Target, a precorrin-2 dehydrogenase from a Candidatus Manganitrophaceae bacterium: MKDTPVFHYPLFLNLKDRPVIVIGGGTVATRKILTLLQSGANLTVISPKLTPELIGLEKQEQIKIKQRPYQAGDLQDALLVFTATNKRKVNQAVADEAKKAKLLINVADRSTPGDFIVPAIFSEQAFTVAVSTQGENPTRAVAIRNQIKTLLTKK

Starting nanobody, numbered sequentially rather than by an antibody scheme: QVQLQESGGGLVQPGGSLRLSCAASGSNFSRSIFGWYRQAPGKQREQVATITGSGSTKYADSVKGRFTISRDNAKNTVYLQMNSLKPEDTAVYYCNALGAPNDDKVVWSWGQGTQVTVSS

Structure prediction before any mutation:
Amino acid sequence: MKDTPVFHYPLFLNLKDRPVIVIGGGTVATRKILTLLQSGANLTVISPKLTPELIGLEKQEQIKIKQRPYQAGDLQDALLVFTATNKRKVNQAVADEAKKAKLLINVADRSTPGDFIVPAIFSEQAFTVAVSTQGENPTRAVAIRNQIKTLLTKK
Amino acid sequence: QVQLQESGGGLVQPGGSLRLSCAASGSNFSRSIFGWYRQAPGKQREQVATITGSGSTKYADSVKGRFTISRDNAKNTVYLQMNSLKPEDTAVYYCNALGAPNDDKVVWSWGQGTQVTVSS
Repeated sequence: MKDTPVFHYPLFLNLKDRPVIVIGGGTVATRKILTLLQSGANLTVISPKLTPELIGLEKQEQIKIKQRPYQAGDLQDALLVFTATNKRKVNQAVADEAKKAKLLINVADRSTPGDFIVPAIFSEQAFTVAVSTQGENPTRAVAIRNQIKTLLTKK
Repeated sequence: QVQLQESGGGLVQPGGSLRLSCAASGSNFSRSIFGWYRQAPGKQREQVATITGSGSTKYADSVKGRFTISRDNAKNTVYLQMNSLKPEDTAVYYCNALGAPNDDKVVWSWGQGTQVTVSS
């Protein structure tokens, strides 16, 4: 039983046309980018390697890509930053720049603390449900989200 | 994997209208980006229109003002209303989707296509 204090403040952000920067272009980054696009964010993706899905999104002009490694100064003008690379030192460098710039950052690497987490999400036309186990049990958050989805969309 | 089935194609005279439908089955319809593409004989496949889960749309210049993409999340269906059709709109029209059906791998899915022929 965890009786840990909860410091996360749940909120829904309006990201329409707001600048969001994603460092990384693998499968984890691609999943985050898809959900960010549903919120209308103005996305820039910086990564030396990109999934075919991301290349397709750039061709559709849904995202901007800088196909190169992250470098200092890349987070300028961002509202939110996501880093999801497979290189721990890169994720740490991005987090360090975000901290100095007082930007909010999500970090996929568990060894590097971030400022916010992304919950398990289920959306319908009239509402969105977000479920969080405070990052402690993502599998349970997904299971709870799925139970709520089934309850609310029963046939 | 999202399964996509197009319908509504056919033969129509110039100036006429058609409505294409794309029925999607599988999970996460509301979290997918959908698009209509077309391919005329001997030509490359080209983007016609896209729509996000939030309802944001984009159109190719050649169809702006004549075509409208829409989605009905209750019916898991994406539509393309095509008005003021021209012979150059003749093509096989494909629906596609970019989504993460298992909250895991993001994939592109394509339908089989429906023929639209604009001829007098």

The site is largely helical. The nanobody's CDR1 and CDR3 cover target Leu34 and approach Arg145, while CDR2 meets target Gln38, Gln60 and Gln62. All structures and binding changes here are computed, not measured. Each mutant is compared with the parent sequence, the best design so far.

## Mutant 1

After S32Y and N102D, predicted affinity is higher, and both are kept. In CDR3, Asn102 had no stable partner, whereas Asp102 forms a salt bridge with target Lys149 and a backbone hydrogen bond to Arg145. Tyr32, like serine, only grazes target Gln38, so charge pairing is the likelier cause.

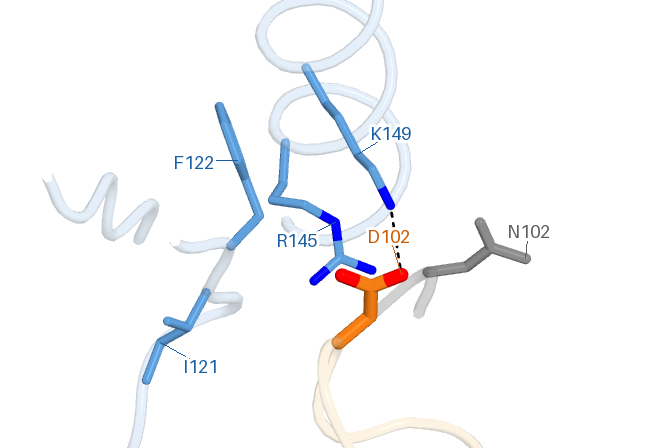
N102D near target Arg145 and Lys149, with the old side chain gray, the new orange and target residues blue. Each close-up shows one of several predicted models, with close polar atoms joined by dashes; the description keeps to bonds found in a majority of the models.

## Mutant 2

Modeled together, G53S and V106I appear to leave binding unaffected. Ile106 extends valine's contacts to target Thr30 and Arg31, but Ser53 loses glycine's backbone hydrogen bond to target Gln38. The effects may cancel, and neither is kept.

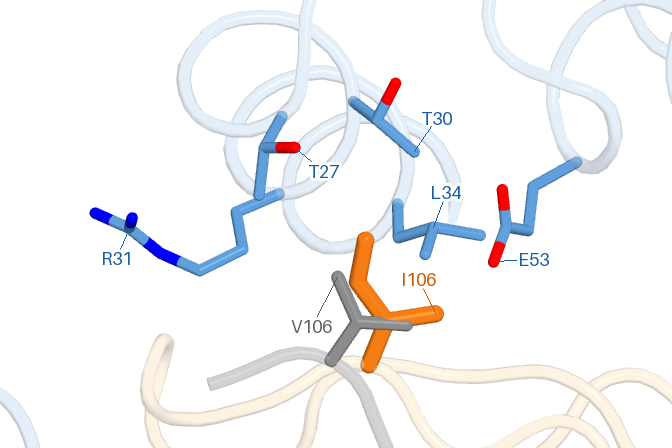
V106I beside target Thr30, Arg31, Leu34 and Glu53.

## Mutant 3

For I33V, S54A and S56N, the predicted outlook is positive, and all join the parent sequence. In CDR2, Asn56 gains a backbone hydrogen bond to target Gln62, and Thr52 settles against target Leu37 and Gln62. Ala54 preserves serine's backbone bond to target Gln38, while Val33 remains peripheral. Individual contributions are unresolved.

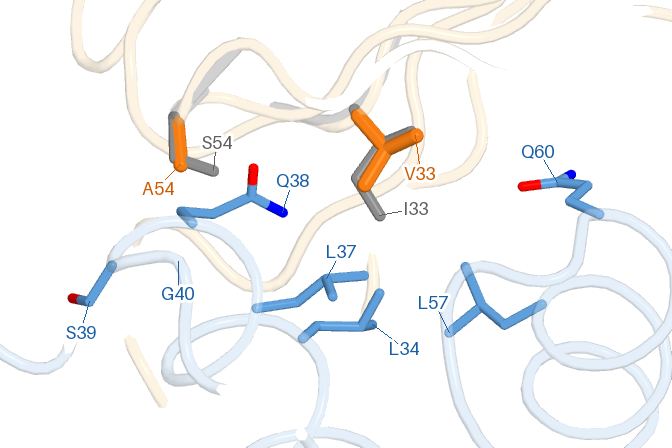
S54A and I33V near target Leu37, Gln38 and Gln60.

## Mutant 4

After N28S and G53S, the binder is expected to hold on more loosely than the parent sequence. Asn28 hydrogen-bonds to the backbone of target Ser123, and the shorter serine does not. Ser53 trades a backbone bond to target Gln38 for packing. Either loss could matter.

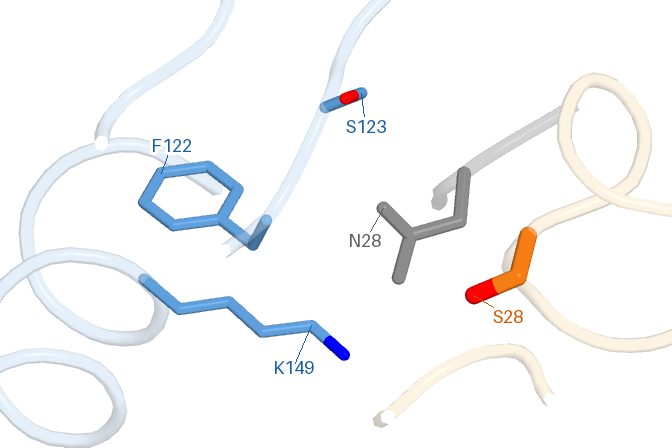
N28S near target Phe122, Ser123 and Lys149.

## Mutant 5

Once S27E and R31L are introduced, the modeled interaction is essentially unaltered. Glu27 turns a hydrogen bond with target Lys149 into a salt bridge, while Leu31 gives up arginine's packing against target Thr35, Ile121 and Ser123. Gain may offset loss, and the parent sequence stands.

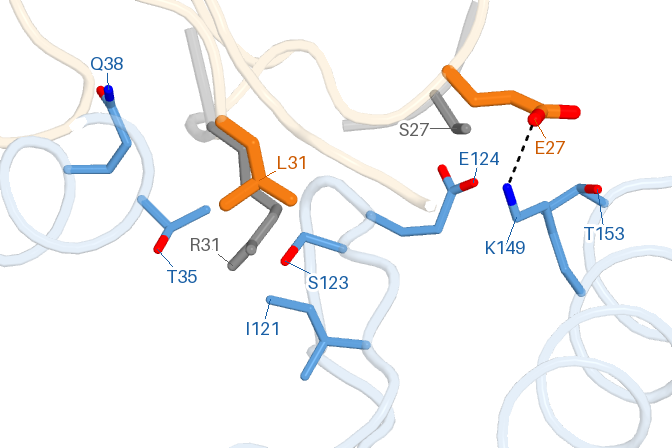
R31L and S27E near target Ile121, Ser123 and Lys149.

## Mutant 6

After N28G, R31I and A100L, predicted affinity is lower. None of the new residues keeps a stable contact. CDR1 loses bonds to target Ser123 and Lys149, and Leu100 lacks alanine's contact with target Arg31 and Leu34, suggesting that the loops have shifted.

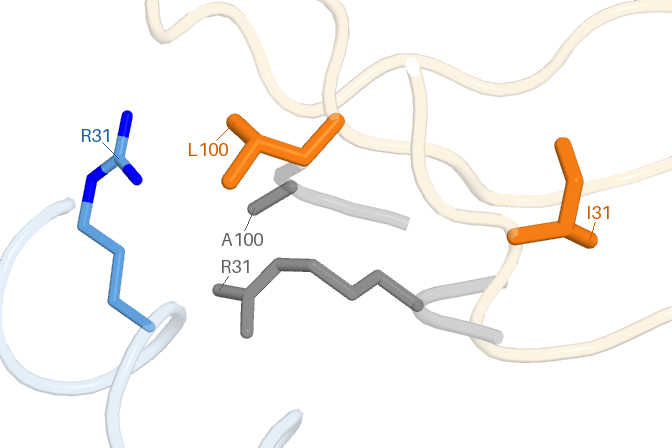
R31I and A100L near target Arg31, with the old binder overlaid on the new pose.

## Mutant 7

The combination N28L, R31H and G53S appears in the model to impair binding. Leu28 meets target Phe122 but loses the bonds to Ser123, and His31 retains only target Ile121 among arginine's partners. New bonds from Ser53 to target Gln38 evidently do not compensate.

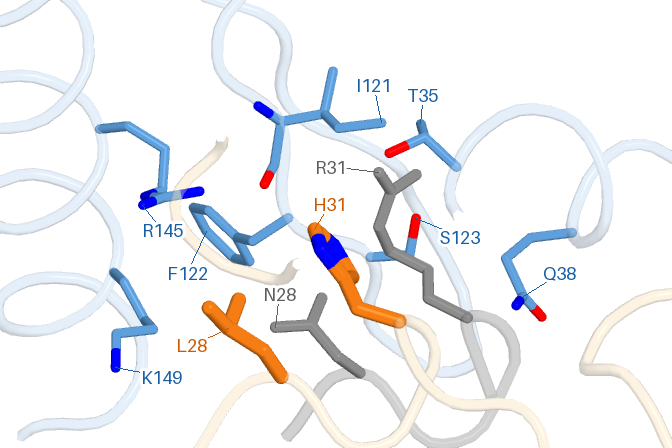
R31H and N28L near target Ile121, Phe122 and Ser123.

## Mutant 8

For A100L with V106I, the computed outlook is favorable, and both are carried forward. Leu100 lies against target Arg31 and Leu34, as alanine did, and Ile106 adds target Thr30 and Arg31. Larger hydrophobic side chains probably cover this helix better, although some CDR1 contacts lapse. Their earlier showings may reflect their companion substitutions.

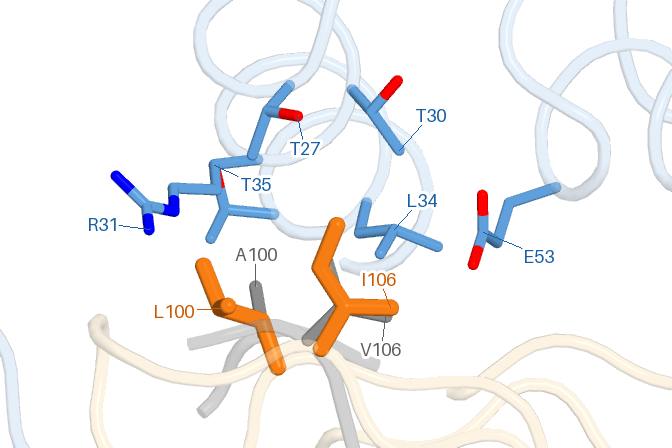
V106I and A100L against target Thr30, Arg31 and Leu34.

## Mutant 9

After S30N and L100Y, the predicted hold is about as tight as that of the parent sequence, which stays. Tyr100 adds target Thr35 to leucine's contacts, and Asn30 remains marginal. Leucine may already supply enough bulk.

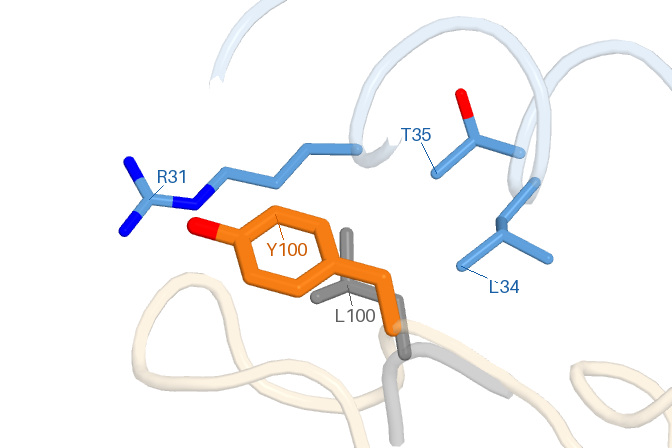
L100Y beside target Arg31, Leu34 and Thr35.

## Mutant 10

Once T52E, D103N and D104S are introduced, the predicted interaction weakens greatly. No reliable pose emerges, so the new contacts are unknown. Previously, Thr52 rested against target Gln62, Asp103 paired with target Arg145, and Asp104's backbone bonded to target Arg31. Removing acids near these arginines is plausibly costly, but Glu52 could also be responsible.

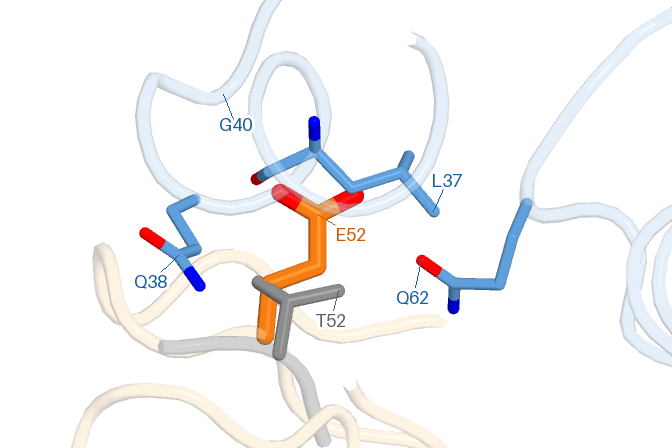
T52E near target Leu37, Gln38 and Gln62.

## Mutant 11

After S30K, T50I and N96H, computed affinity is lower. Lys30 reaches the backbone of target Glu124 and Gln125, but Ile50 lacks the hydroxyl for threonine's bond to target Gln62, and His96 loses a faint contact with target Gln60. Binder Leu98 also leaves target Glu53 and Leu57. These losses seem to dominate.

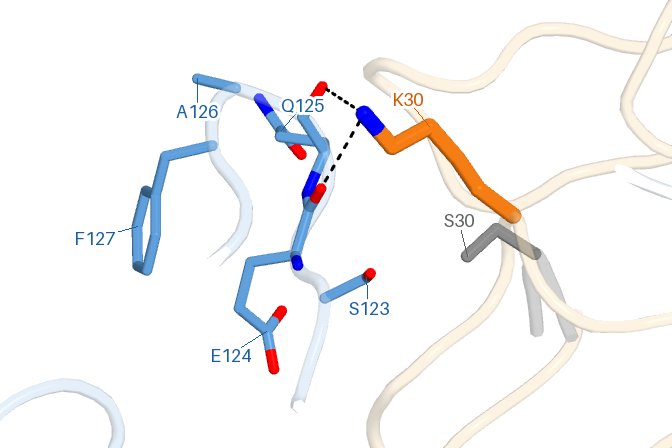
S30K near target Glu124 and Gln125.

## Mutant 12

Modeled together, S30T, T57A and K58G appear to enhance binding, and all enter the parent sequence. The new residues touch the target only lightly, and Gly58 gives up lysine's contact with target Glu61. The benefit may be indirect, since binder Asn28 and Arg31 regain target Ser123, and Arg31 also meets target Ile121.

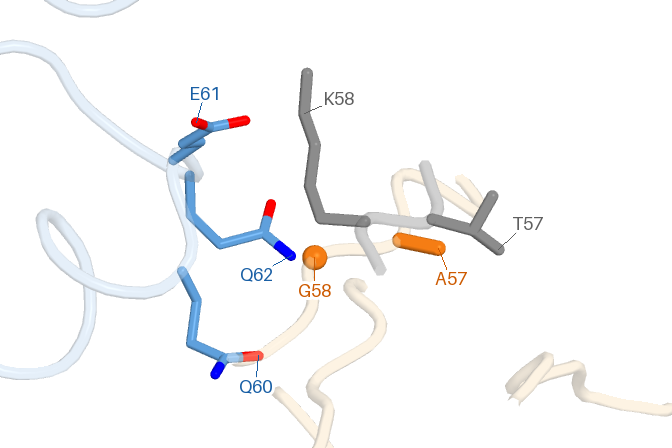
K58G and T57A beside target Gln60, Glu61 and Gln62.

## Mutant 13

For G53S with G58K, the predicted outlook is negative. Lys58 returns to target Glu61 and Ser53 adds bonds to target Gln38, yet CDR1 loses contacts with target Ile121 and Ser123. A gain at one edge may cost the other.

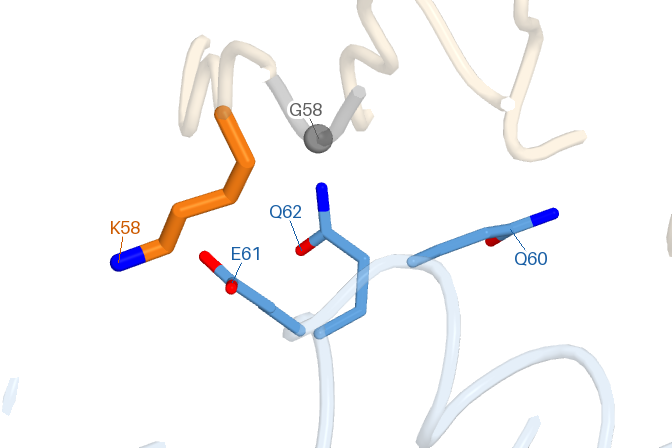
G58K beside target Gln60, Glu61 and Gln62.

## Mutant 14

After G58L and P101S, the binder is expected to grip more loosely than the parent sequence. Leu58 rests against target Glu61 and Gln62, while Ser101 loses proline's light touch on target Ile121. The same CDR1 contacts vanish again, hinting that bulk at position 58 shifts the binder, though neither mutant isolates it.

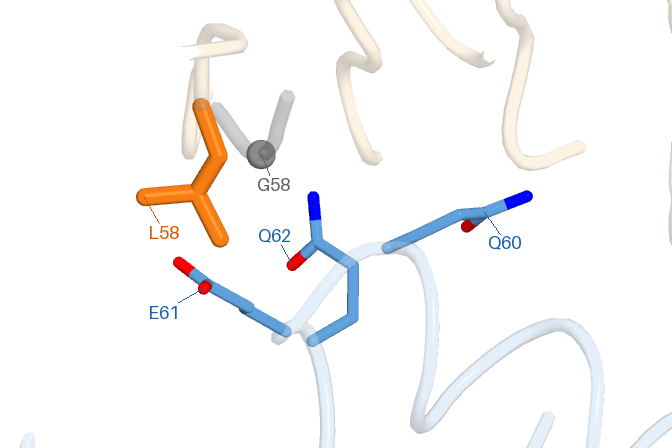
G58L beside target Glu61 and Gln62.

## Mutant 15

Once R31G, A54K and N56F are introduced, the modeled interaction weakens sharply. Lys54 and Phe56 add packing against target Gln38 and Gly40, respectively, but Gly31 abandons target Ile121 and Ser123, and binder Asn28 loses its bond there. The contacts do not fully explain so large a drop.

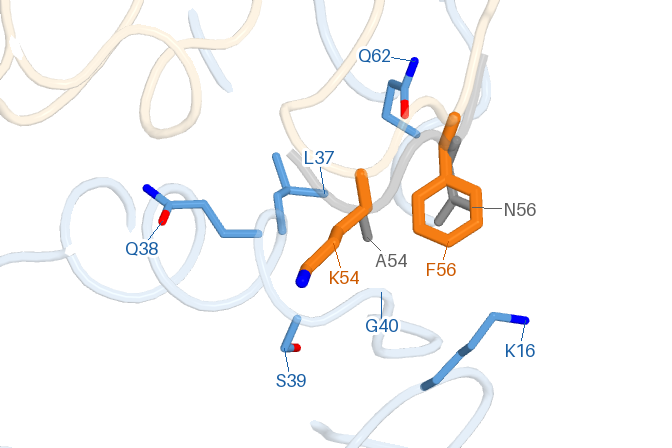
N56F and A54K near target Gln38, Gly40 and Gln62.

## Mutant 16

After N28T, D103Q and I106V, predicted affinity is about the same, and none is kept. Thr28 preserves the bond to target Ser123. Gln103 replaces the salt bridge to target Arg145 with a hydrogen bond and adds target Pro119 and Ala120, perhaps offsetting Val106's reduced reach along the helix.

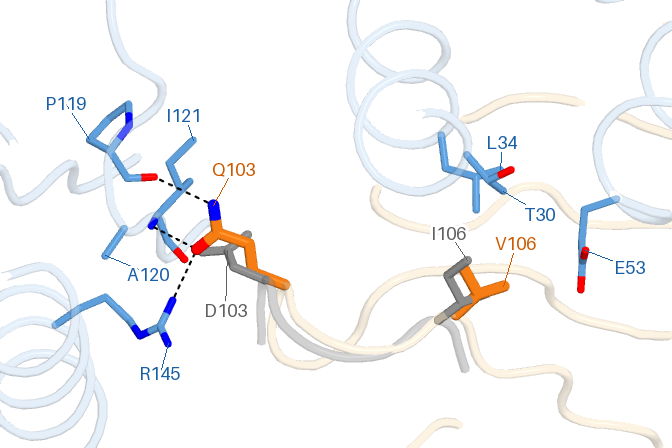
D103Q and I106V near target Leu34, Ile121 and Arg145.

## Mutant 17

In the model, S27N, L98P and L100V appear to impair binding. Asn27 loses serine's bond to target Lys149, and Pro98 loses leucine's packing against target Leu34 and Glu53. Val100 keeps leucine's partners, making the other substitutions likelier causes.

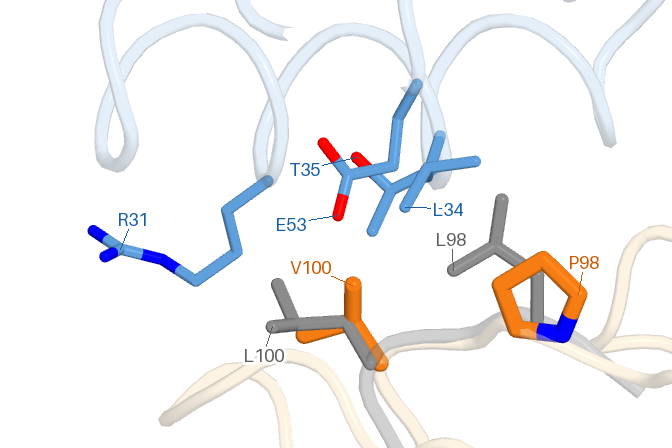
L100V and L98P near target Arg31, Leu34, Thr35 and Glu53.

## The resulting design

Mutant 12 is the best overall, with far stronger predicted binding than the start. It carries S30T, S32Y, I33V, S54A, S56N, T57A, K58G, A100L, N102D and V106I.

Final sequence: QVQLQESGGGLVQPGGSLRLSCAASGSNFTRYVFGWYRQAPGKQREQVATITGAGNAGYADSVKGRFTISRDNAKNTVYLQMNSLKPEDTAVYYCNALGLPDDDKIVWSWGQGTQVTVSS

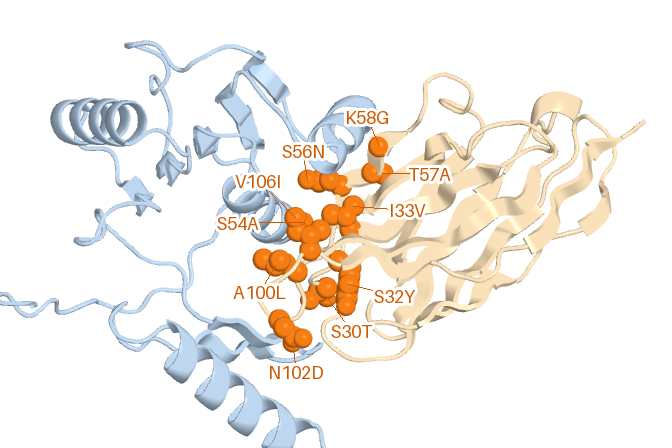
The final complex, with the target pale blue, the binder pale orange and substituted side chains as orange spheres.

The predictions favor hydrophobic side chains at binder positions 98, 100 and 106, covering the target helix around Arg31 and Leu34. They favor Asp102 and Asp103 facing target Lys149 and Arg145, although a hydrogen-bonding glutamine at 103 is tolerated. In CDR1, they favor Ser27 bonding to target Lys149, asparagine or threonine at 28 bonding to target Ser123, and Arg31 lying against target Ile121. In CDR2, they favor Thr50 and Asn56 bonding around target Gln60 and Gln62, with glycine at 53 and 58.

Because substitutions come in groups, the cautions are inferences. The predictions disfavor proline at 98, losing the hydroxyl at 50, removing the acids at 103 and 104 while adding one at 52, and extra CDR2 bulk that comes at the expense of CDR1's hold on target Ile121 and Ser123.